Side-chain replacements in a nanobody modelled against a HopJ type III effector protein

The nanobody covers a surface of the Sphingobacterium HopJ type III effector protein where a helix and the loop after it lie beside a short strand. The patch offers aromatic side chains, exposed backbone groups and an acidic residue at its rim. All structures here are computed, and every outcome is a prediction rather than a measurement.

Target sequence: MKESELRTLLQAEVFQFSDVLDLVEREYTYIPTAFKNGAIENGKDENQGSARVLFLGYLHGLSKEDTLRLFGEYYVSVLNSPSGTDHQNIRQFIRYGWSAVSFEGDVLLEK

Starting nanobody sequence: QVQLVESGGGLVQAGGSLRLSCAASGRLFRFAMMGWFRQAPGKEREFVAVVFLRTGSTDYAHSVKGRFTISRDNAKNTVYLQMNSLKPEDTAVYYCAVKGLPGGVLGYWYWGQGTQVTVSS

This is the structural model for those sequences.
């Protein structure tokens, strides 16, 4: 069920970051959780949109590219601004991928 | 407790190939992904390749993409690293690594003992 809904979303040509967060809210209990991504150490009160997207990709074994697509318009923004300094968790994940991602606990629990 | 056993290392001339294997055993977490890291003398351990065991999705370090291929055999709890077009800079101890599934301890890689790969010029 949850995997099918996520797969359906990824098959869509366009979707928003809020569509991903809405899916997460429907299907999971979210727990603020610290995580590392590339060179960034994020506290439990920091960048928790990224925590949810990255954990969702990890939970479902998504490729680096499919996980990046879950950032919606923010991924597109980063691609259009390669020298920018915003959205550092997206930029770090582009650079280092899954090898440099770790979570201090479960960000998402299945309902 | 997880046990990781690497094999397939050795000495090879530049341009040559090697195939590394890593078998996982023991009473284990269920694993999300397995992969390979390497460490050359005086350098930090660096990522080489990873595969998600459930989906087969892979990711590679830029320096090895196109030359190295990671694959899995879930029936044997084993992953392989096919290393082609080897260069002297690929010389390192290669470590098998695993990371657990959600719903348990998620966080850190669990490491094997390593296998030496030496590429002579």
């Amino acid at each position: 069920m949850k995997e099918s809904e996520l797969r359906t979303l990824l098959q869509a040509e366009v979707f928003q970051f809020s569509d991903v967060l809405d899916l997460v809210e429907r299907e999971y209990t979210y727990i603020p959780t610290a995580f590392k991504n590339g060179a960034i150490e994020n506290g439990k009160d920091e960048n928790q949109g990224s925590a949810r997207v990255l954990f969702l990709g990890y939970l479902h074994g998504l490729s680096k590219e499919d996980t990046l697509r879950l950032f919606g318009e923010y991924y597109v923004s980063v691609l259009n601004s390669p020298s920018g300094t915003d959205h550092q968790n997206i930029r770090q994940f582009i650079r280092y991928g899954w090898s440099a991602v770790s979570f201090e606990g479960d960000v998402l629990l299945e309902k | 407790q997880v046990q990781l056993v690497e094999s397939g290392g050795g000495l090879v001339q530049a341009g040559g190939s090697l195939r590394l294997s890593c078998a996982a055993s023991g009473r284990l977490f269920r694993f999300a992904m397995m992969g390979w890291f390497r460490q050359a003398p005086g350098k930090e351990r660096e990522f080489v390749a990873v595969v998600f065991l459930r989906t087969g999705s892979t990711d590679y370090a830029h320096s090895v993409k196109g030359r190295f291929t990671i694959s899995r055999d879930n029936a044997k709890n084993t992953v392989y690293l096919q290393m082609n077009s080897l260069k002297p800079e690929d010389t390192a101890v290669y470590y098998c690594a695993v990371k657990g599934l959600p719903g348990g301890v998620l966080g850190y890689w669990y490491w094997g003992q390593g296998t030496q790969v030496t590429v002579s010029s």

Numbering runs sequentially along each chain and follows no antibody scheme. At the start, binder A32, M33, F52, K99 and P102 surround the helical target residue Y58. CDR2 hydrogen-bonds to the backbone of target G61 and forms a salt bridge from R54 to target E3, while binder F37, F47 and W109 meet target S99. Replacements are always in the binder. Each variant is made from, and compared with, the working design, which is initially the starting sequence.

With W109F, the modelled interface deteriorates. The CDR3 tryptophan donates a hydrogen bond to the backbone of target S99, whereas phenylalanine only rests against that residue. The smaller ring has no NH group, which may account for the loss.

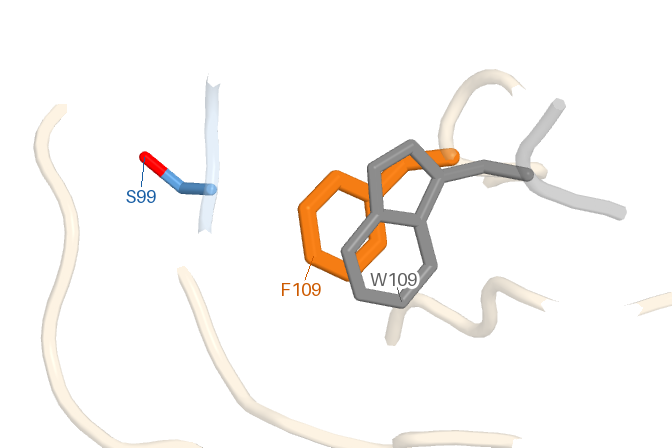
W109F is shown beside target S99, with the old side chain in gray, the new one in orange and target residues in blue. Throughout, dashed lines are the polar contacts of just the one model drawn; the discussion ignores those that don't recur across predictions.

F52Y/L106T/G107T causes a large deterioration, and the binder can no longer be placed reliably. In the working design, CDR2 residue F52 lies against target Y58, G61 and W98, while CDR3 residues 106 and 107 only graze the region around target F103. Each replacement adds a hydroxyl group, which is costly if buried without a partner, but their effects cannot be separated.

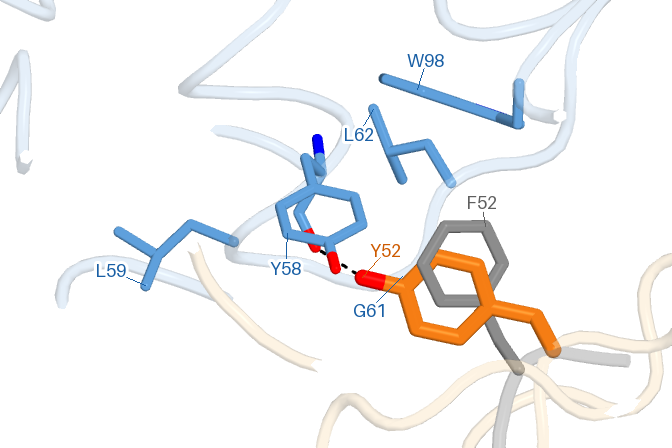
F52Y is shown with target Y58, L59, G61, L62 and W98.

K99Q improves the modelled interface and becomes the working design. The CDR3 lysine lay along target Y58 and bonded to the backbone of target V101; glutamine hydrogen-bonds to Y58 instead. Binder A32, G100 and P102 give up contacts with the helix, F31 settles against target Y58 and L59, and binder L106 pairs backbone to backbone with target F103. A shorter, neutral side chain may suit these aromatic surroundings better, although the gain could also lie in the rearranged loops.

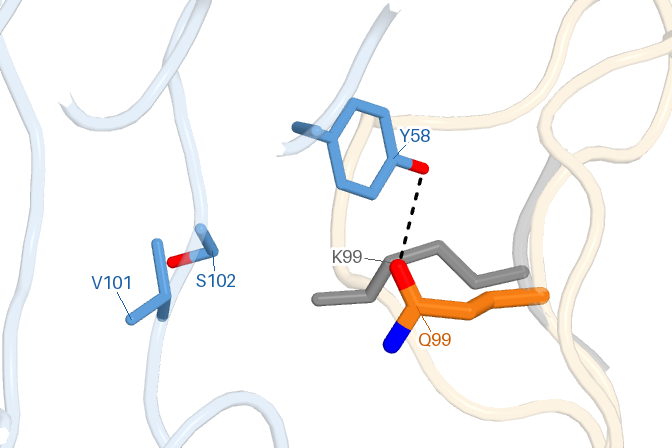
K99Q is shown with target Y58, V101 and S102.

On introducing R54Y/T55H, the interface deteriorates sharply, leaving no trustworthy model of the complex. Binder R54 had provided a salt bridge to target E3 and a hydrogen bond to the backbone of target H60, and T55 a bond to the backbone of target G61. Tyrosine lacks the charge and histidine may be too bulky beside this loop; either could be responsible.

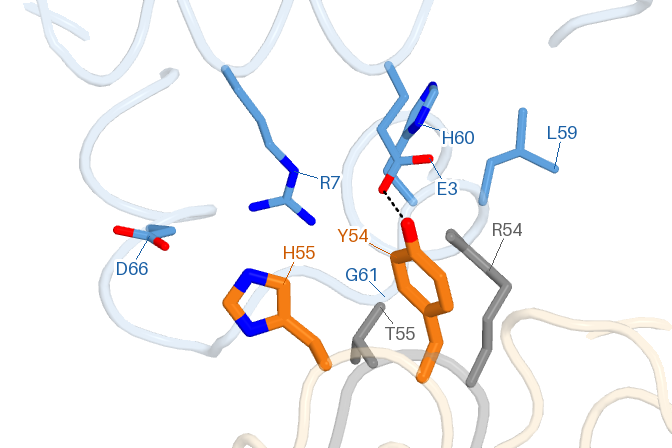
R54Y and T55H are shown with target residues including E3, H60 and G61.

The modelled interface deteriorates with F31N/Q99K/W109R. In CDR1, asparagine keeps the phenylalanine's contacts with target Y58 and L59. The restored lysine trades the bond to Y58 for bonds to the backbone of target W98, S99 and V101, and arginine at 109 loses the bond to S99. Reversing a favorable replacement and removing the tryptophan are both plausible causes, and the new hydrogen bonds evidently do not compensate.

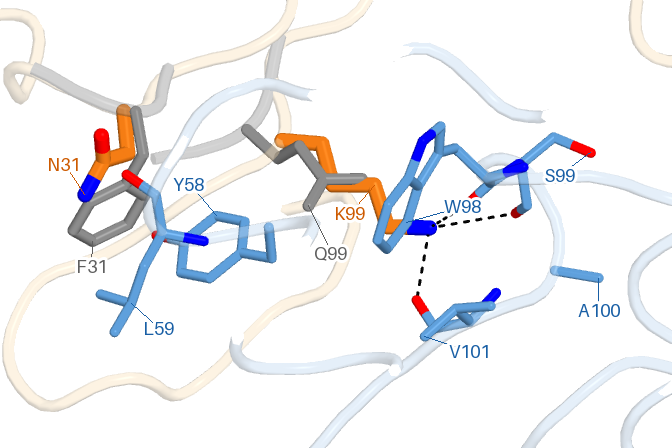
Q99K and F31N are shown with target residues including Y58, L59, W98, S99 and V101.

F29S/S57N yields an improvement, and both replacements are carried forward. Binder position 29 has no lasting contact with the target as either residue. In CDR2, N57 preserves the serine's bond to the backbone of target G61 and its contact with S63, and also reaches target L62. The longer polar side chain may fit this loop more fully, though an indirect contribution from F29S is not excluded.

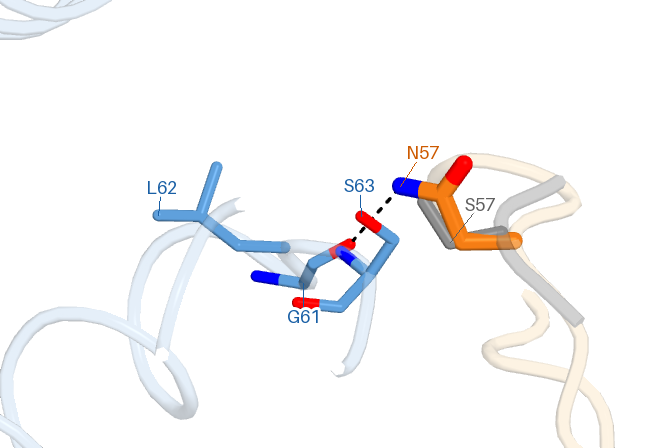
S57N is shown with target G61, L62 and S63.

V105L makes the modelled interface deteriorate. The CDR3 valine only brushes target F103, and leucine finds no stable partner. Binder F31 leaves target Y58 and L59, while A32, G100 and P102 regain their starting contacts with the helix. This partly undoes the rearrangement seen with K99Q, suggesting an effect through loop placement.

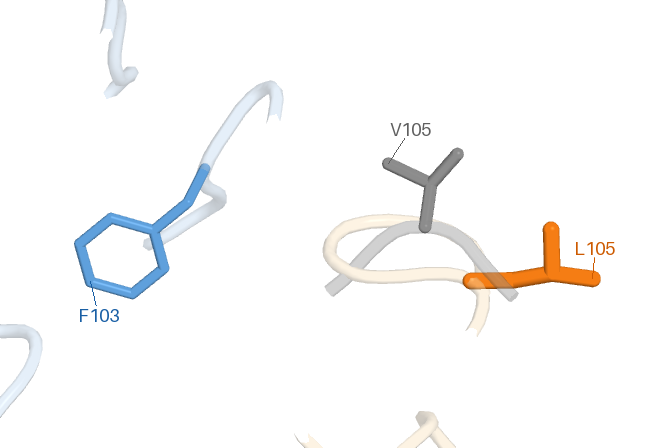
V105L is shown with target F103.

A large deterioration follows D59N. Both side chains at this CDR2 position lie against target K64, but the amide lacks the negative charge that complements lysine. Binder N57 also loses target L62, L106 loses its side-chain contact with target F103, and W109 its bond to target S99. Charge attraction may help position the binder, even though the working design shows no salt bridge here.

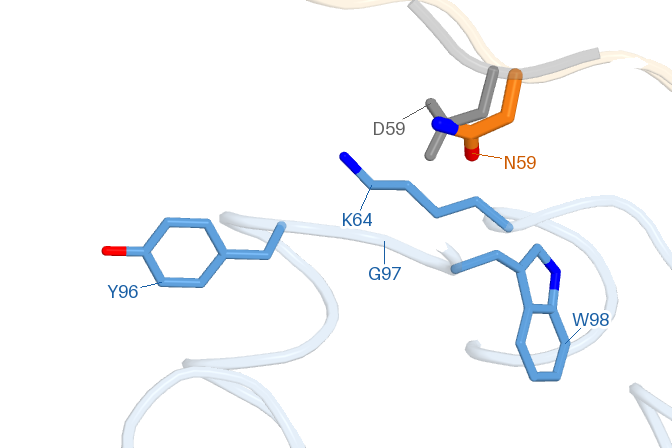
D59N is shown with target K64, Y96, G97 and W98.

With F31N/V105L/L106V, the modelled interface improves, and this variant becomes the working design. Binder N31 retains contact with target Y58 and L59, and L105 now lies against target E104. V106 gives up the leucine's contact with target F55 but keeps Y58, F103 and the backbone pairing with F103. Binder F37 and W109 loosen from target S99. Since V105L alone was unfavorable, its effect may depend on its neighbors. Valine favors extended backbone and could support the pairing, but no single replacement can be credited.

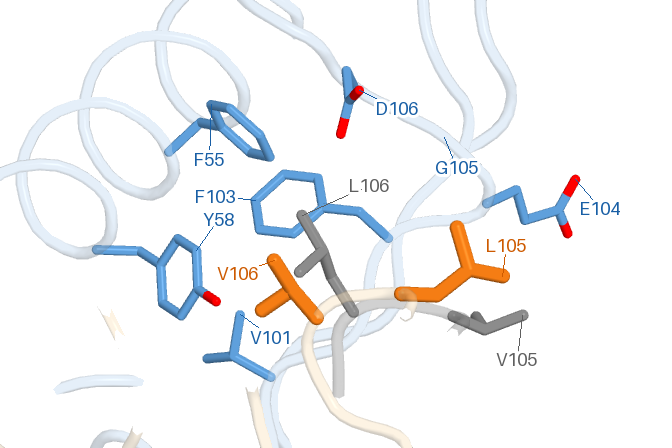
L106V and V105L are shown with target residues including F55, Y58, F103 and E104.

F52G leads to a deterioration. Removing the ring eliminates its contacts with target Y58, G61 and W98. Binder N31 gains hydrogen bonds to the backbone of target Y58 and L59, and binder D59 forms a salt bridge with target K64, yet these polar gains apparently cannot replace the buried aromatic surface.

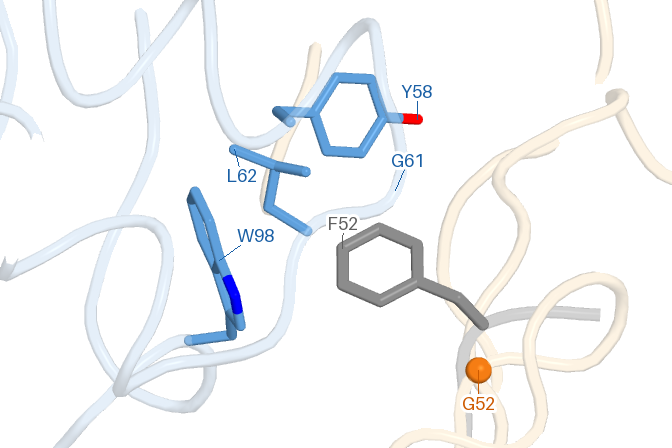
F52G is shown with target Y58, G61, L62 and W98.

The interface deteriorates markedly with W109N. By now the tryptophan makes only marginal contact with target S99, and asparagine makes none that persists, while binder D59, Q99 and Y108 gain contacts. These changes do not explain so large an effect. The indole may support the conformation of CDR3, which would also fit the result with phenylalanine.

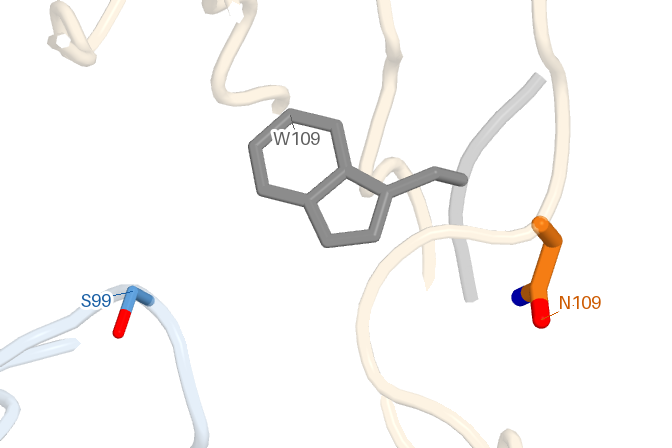
W109N is shown with target S99.

For G100Q/G103Y, the result is a deterioration. Binder position 100 stays at the fringe of target Y58, while the new tyrosine reaches target D106 and L109, which the glycine did not. Binder L101 moves onto target F55 and Y58, but N31 and V106 both lose Y58. Replacing these glycines may reshape CDR3 at the expense of more useful contacts.

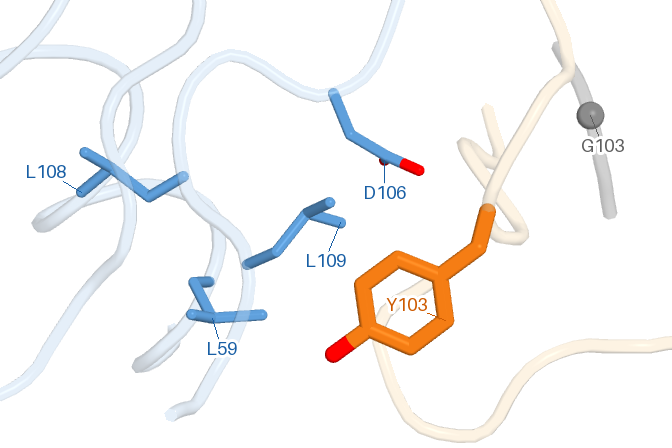
G103Y is shown with target L59, D106, L108 and L109, with the old binder laid onto the new pose.

G100Q/G103Y/Y108F brings a large deterioration. Binder Q100 again only skims target Y58, Y103 has no persistent partner, and F108 loses the tyrosine's faint contact with target S102 and F103. Binder N31 and V106 again leave Y58, and this time the backbone pairing between V106 and target F103 also breaks, which may explain the greater loss.

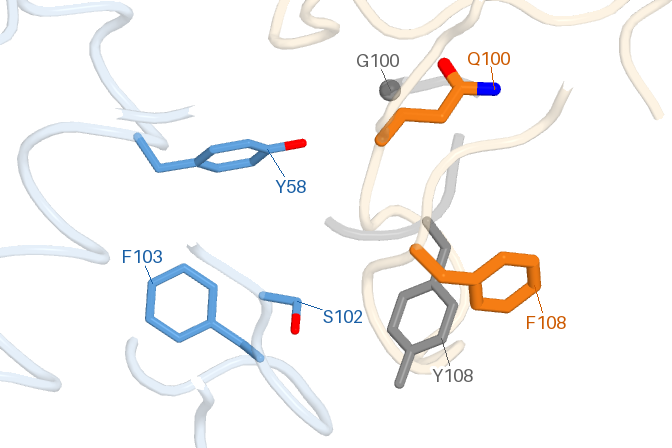
G100Q and Y108F are shown with target Y58, S102 and F103.

With G103Y/Y108F/W109Q, the modelled interface deteriorates steeply. Binder Y103 grazes target D106, F108 shifts onto target S99, and Q109 stays clear of the target. Binder L105 takes over the contacts with target Y58 and F103 from V106, whose backbone pairing is lost. CDR3 appears to have slipped, consistent with a structural role for the tryptophan, although this variant alone cannot establish that.

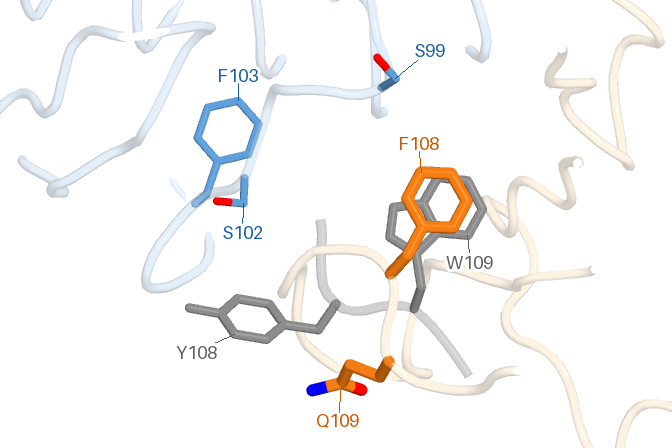
Y108F and W109Q are shown with target S99, S102 and F103.

T58A/G103Y/Y108F leaves the modelled interface essentially unchanged and is not adopted. None of the new side chains, including the alanine in CDR2, engages the target consistently, and binder D59 gains contact with target K64. G103Y/Y108F is thus tolerated here, which points toward G100Q and W109Q as the damaging replacements in the preceding variants, unless T58A is compensating.

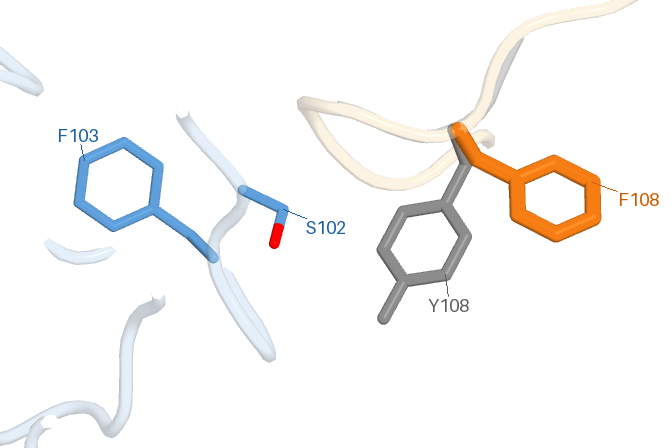
Y108F is shown with target S102 and F103.

R30N/N31I/N57I produces a large deterioration. In CDR1, the salt bridge from R30 to target E3 disappears, as do the contacts of position 31 with target Y58 and L59. Isoleucine at 57 still touches target S63 but loses L62 and the bond to the G61 backbone, and binder V106 no longer pairs with target F103. Polar anchors are lost in several places, so the cause cannot be narrowed to one.

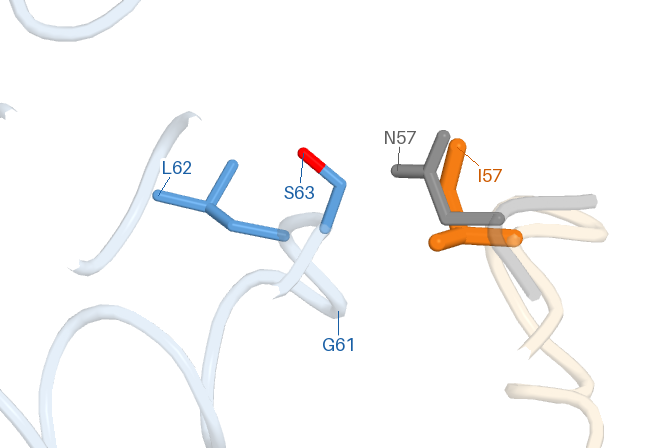
N57I is shown with target G61, L62 and S63.

Y108F on its own makes no appreciable difference, and the working design is kept. The slight contact with target S102 and F103 fades, and binder F37 returns to target S99. The hydroxyl group seems dispensable in this background, although the same replacement deepened the loss with G100Q/G103Y.

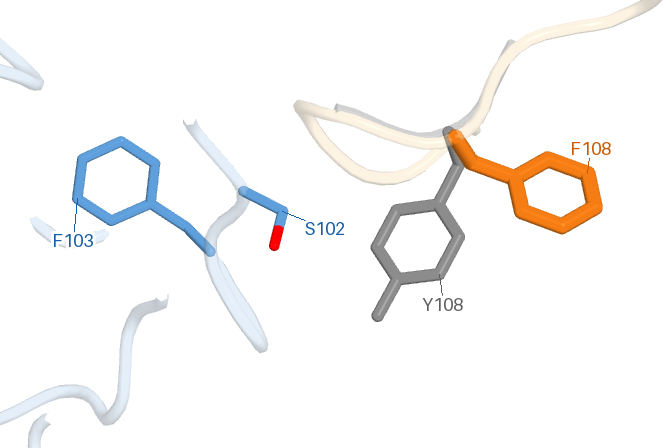
Y108F is shown with target S102 and F103.

The modelled interface deteriorates greatly with N57S/Q99K/V106G. Binder S57 keeps its bond to target G61 but loses L62, and K99 bonds to the backbone of target V101 where glutamine had only grazed Y58. Glycine at 106 forfeits the contacts with target Y58 and F103, including the backbone pairing, while binder W109 regains its bond to target S99. Losing the valine is a plausible cause, but the two reversions may also contribute.

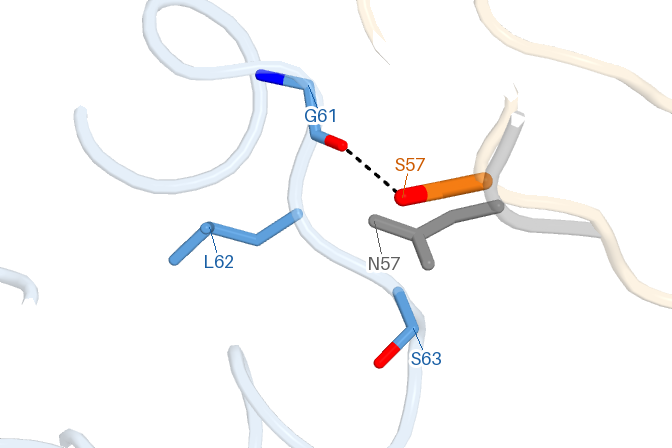
N57S is shown with target G61, L62 and S63.

The best design overall carries F29S/F31N/S57N/K99Q/V105L/L106V. Its interface is modelled with confidence and is greatly improved over the start.

Final nanobody sequence: QVQLVESGGGLVQAGGSLRLSCAASGRLSRNAMMGWFRQAPGKEREFVAVVFLRTGNTDYAHSVKGRFTISRDNAKNTVYLQMNSLKPEDTAVYYCAVQGLPGGLVGYWYWGQGTQVTVSS

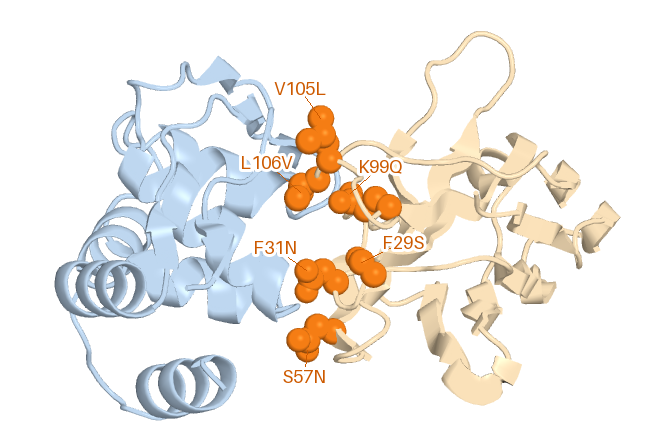
The final complex is shown with the target in pale blue, the binder in pale orange and side chains that differ from the start as orange spheres.

The predictions favor a binder that encloses target Y58 and W98, using an aromatic ring at 52 supported by M33, N31 and a hydrophobic residue at 106. Valine serves well at 106, alongside L105, while its backbone pairs with target F103. At the target's G61 loop they favor compact hydrogen-bonding side chains, T55 and N57. Charges are best matched, with binder R30 and R54 facing target E3 and binder D59 near target K64. Neutral glutamine is preferred to lysine at 99, and tryptophan to every alternative tried at 109, despite its slight final contact. Only the preferences at 52, 59, 99 and 109 rest on single replacements; the others come from combined replacements or contacts alone.

The changes to avoid are removing the ring at 52, neutralizing D59, replacing W109 and, less certainly, adding a side chain at binder G100. In these models, new contacts generally fail to pay for disturbing the hold on target Y58 or the backbone pairing with target F103.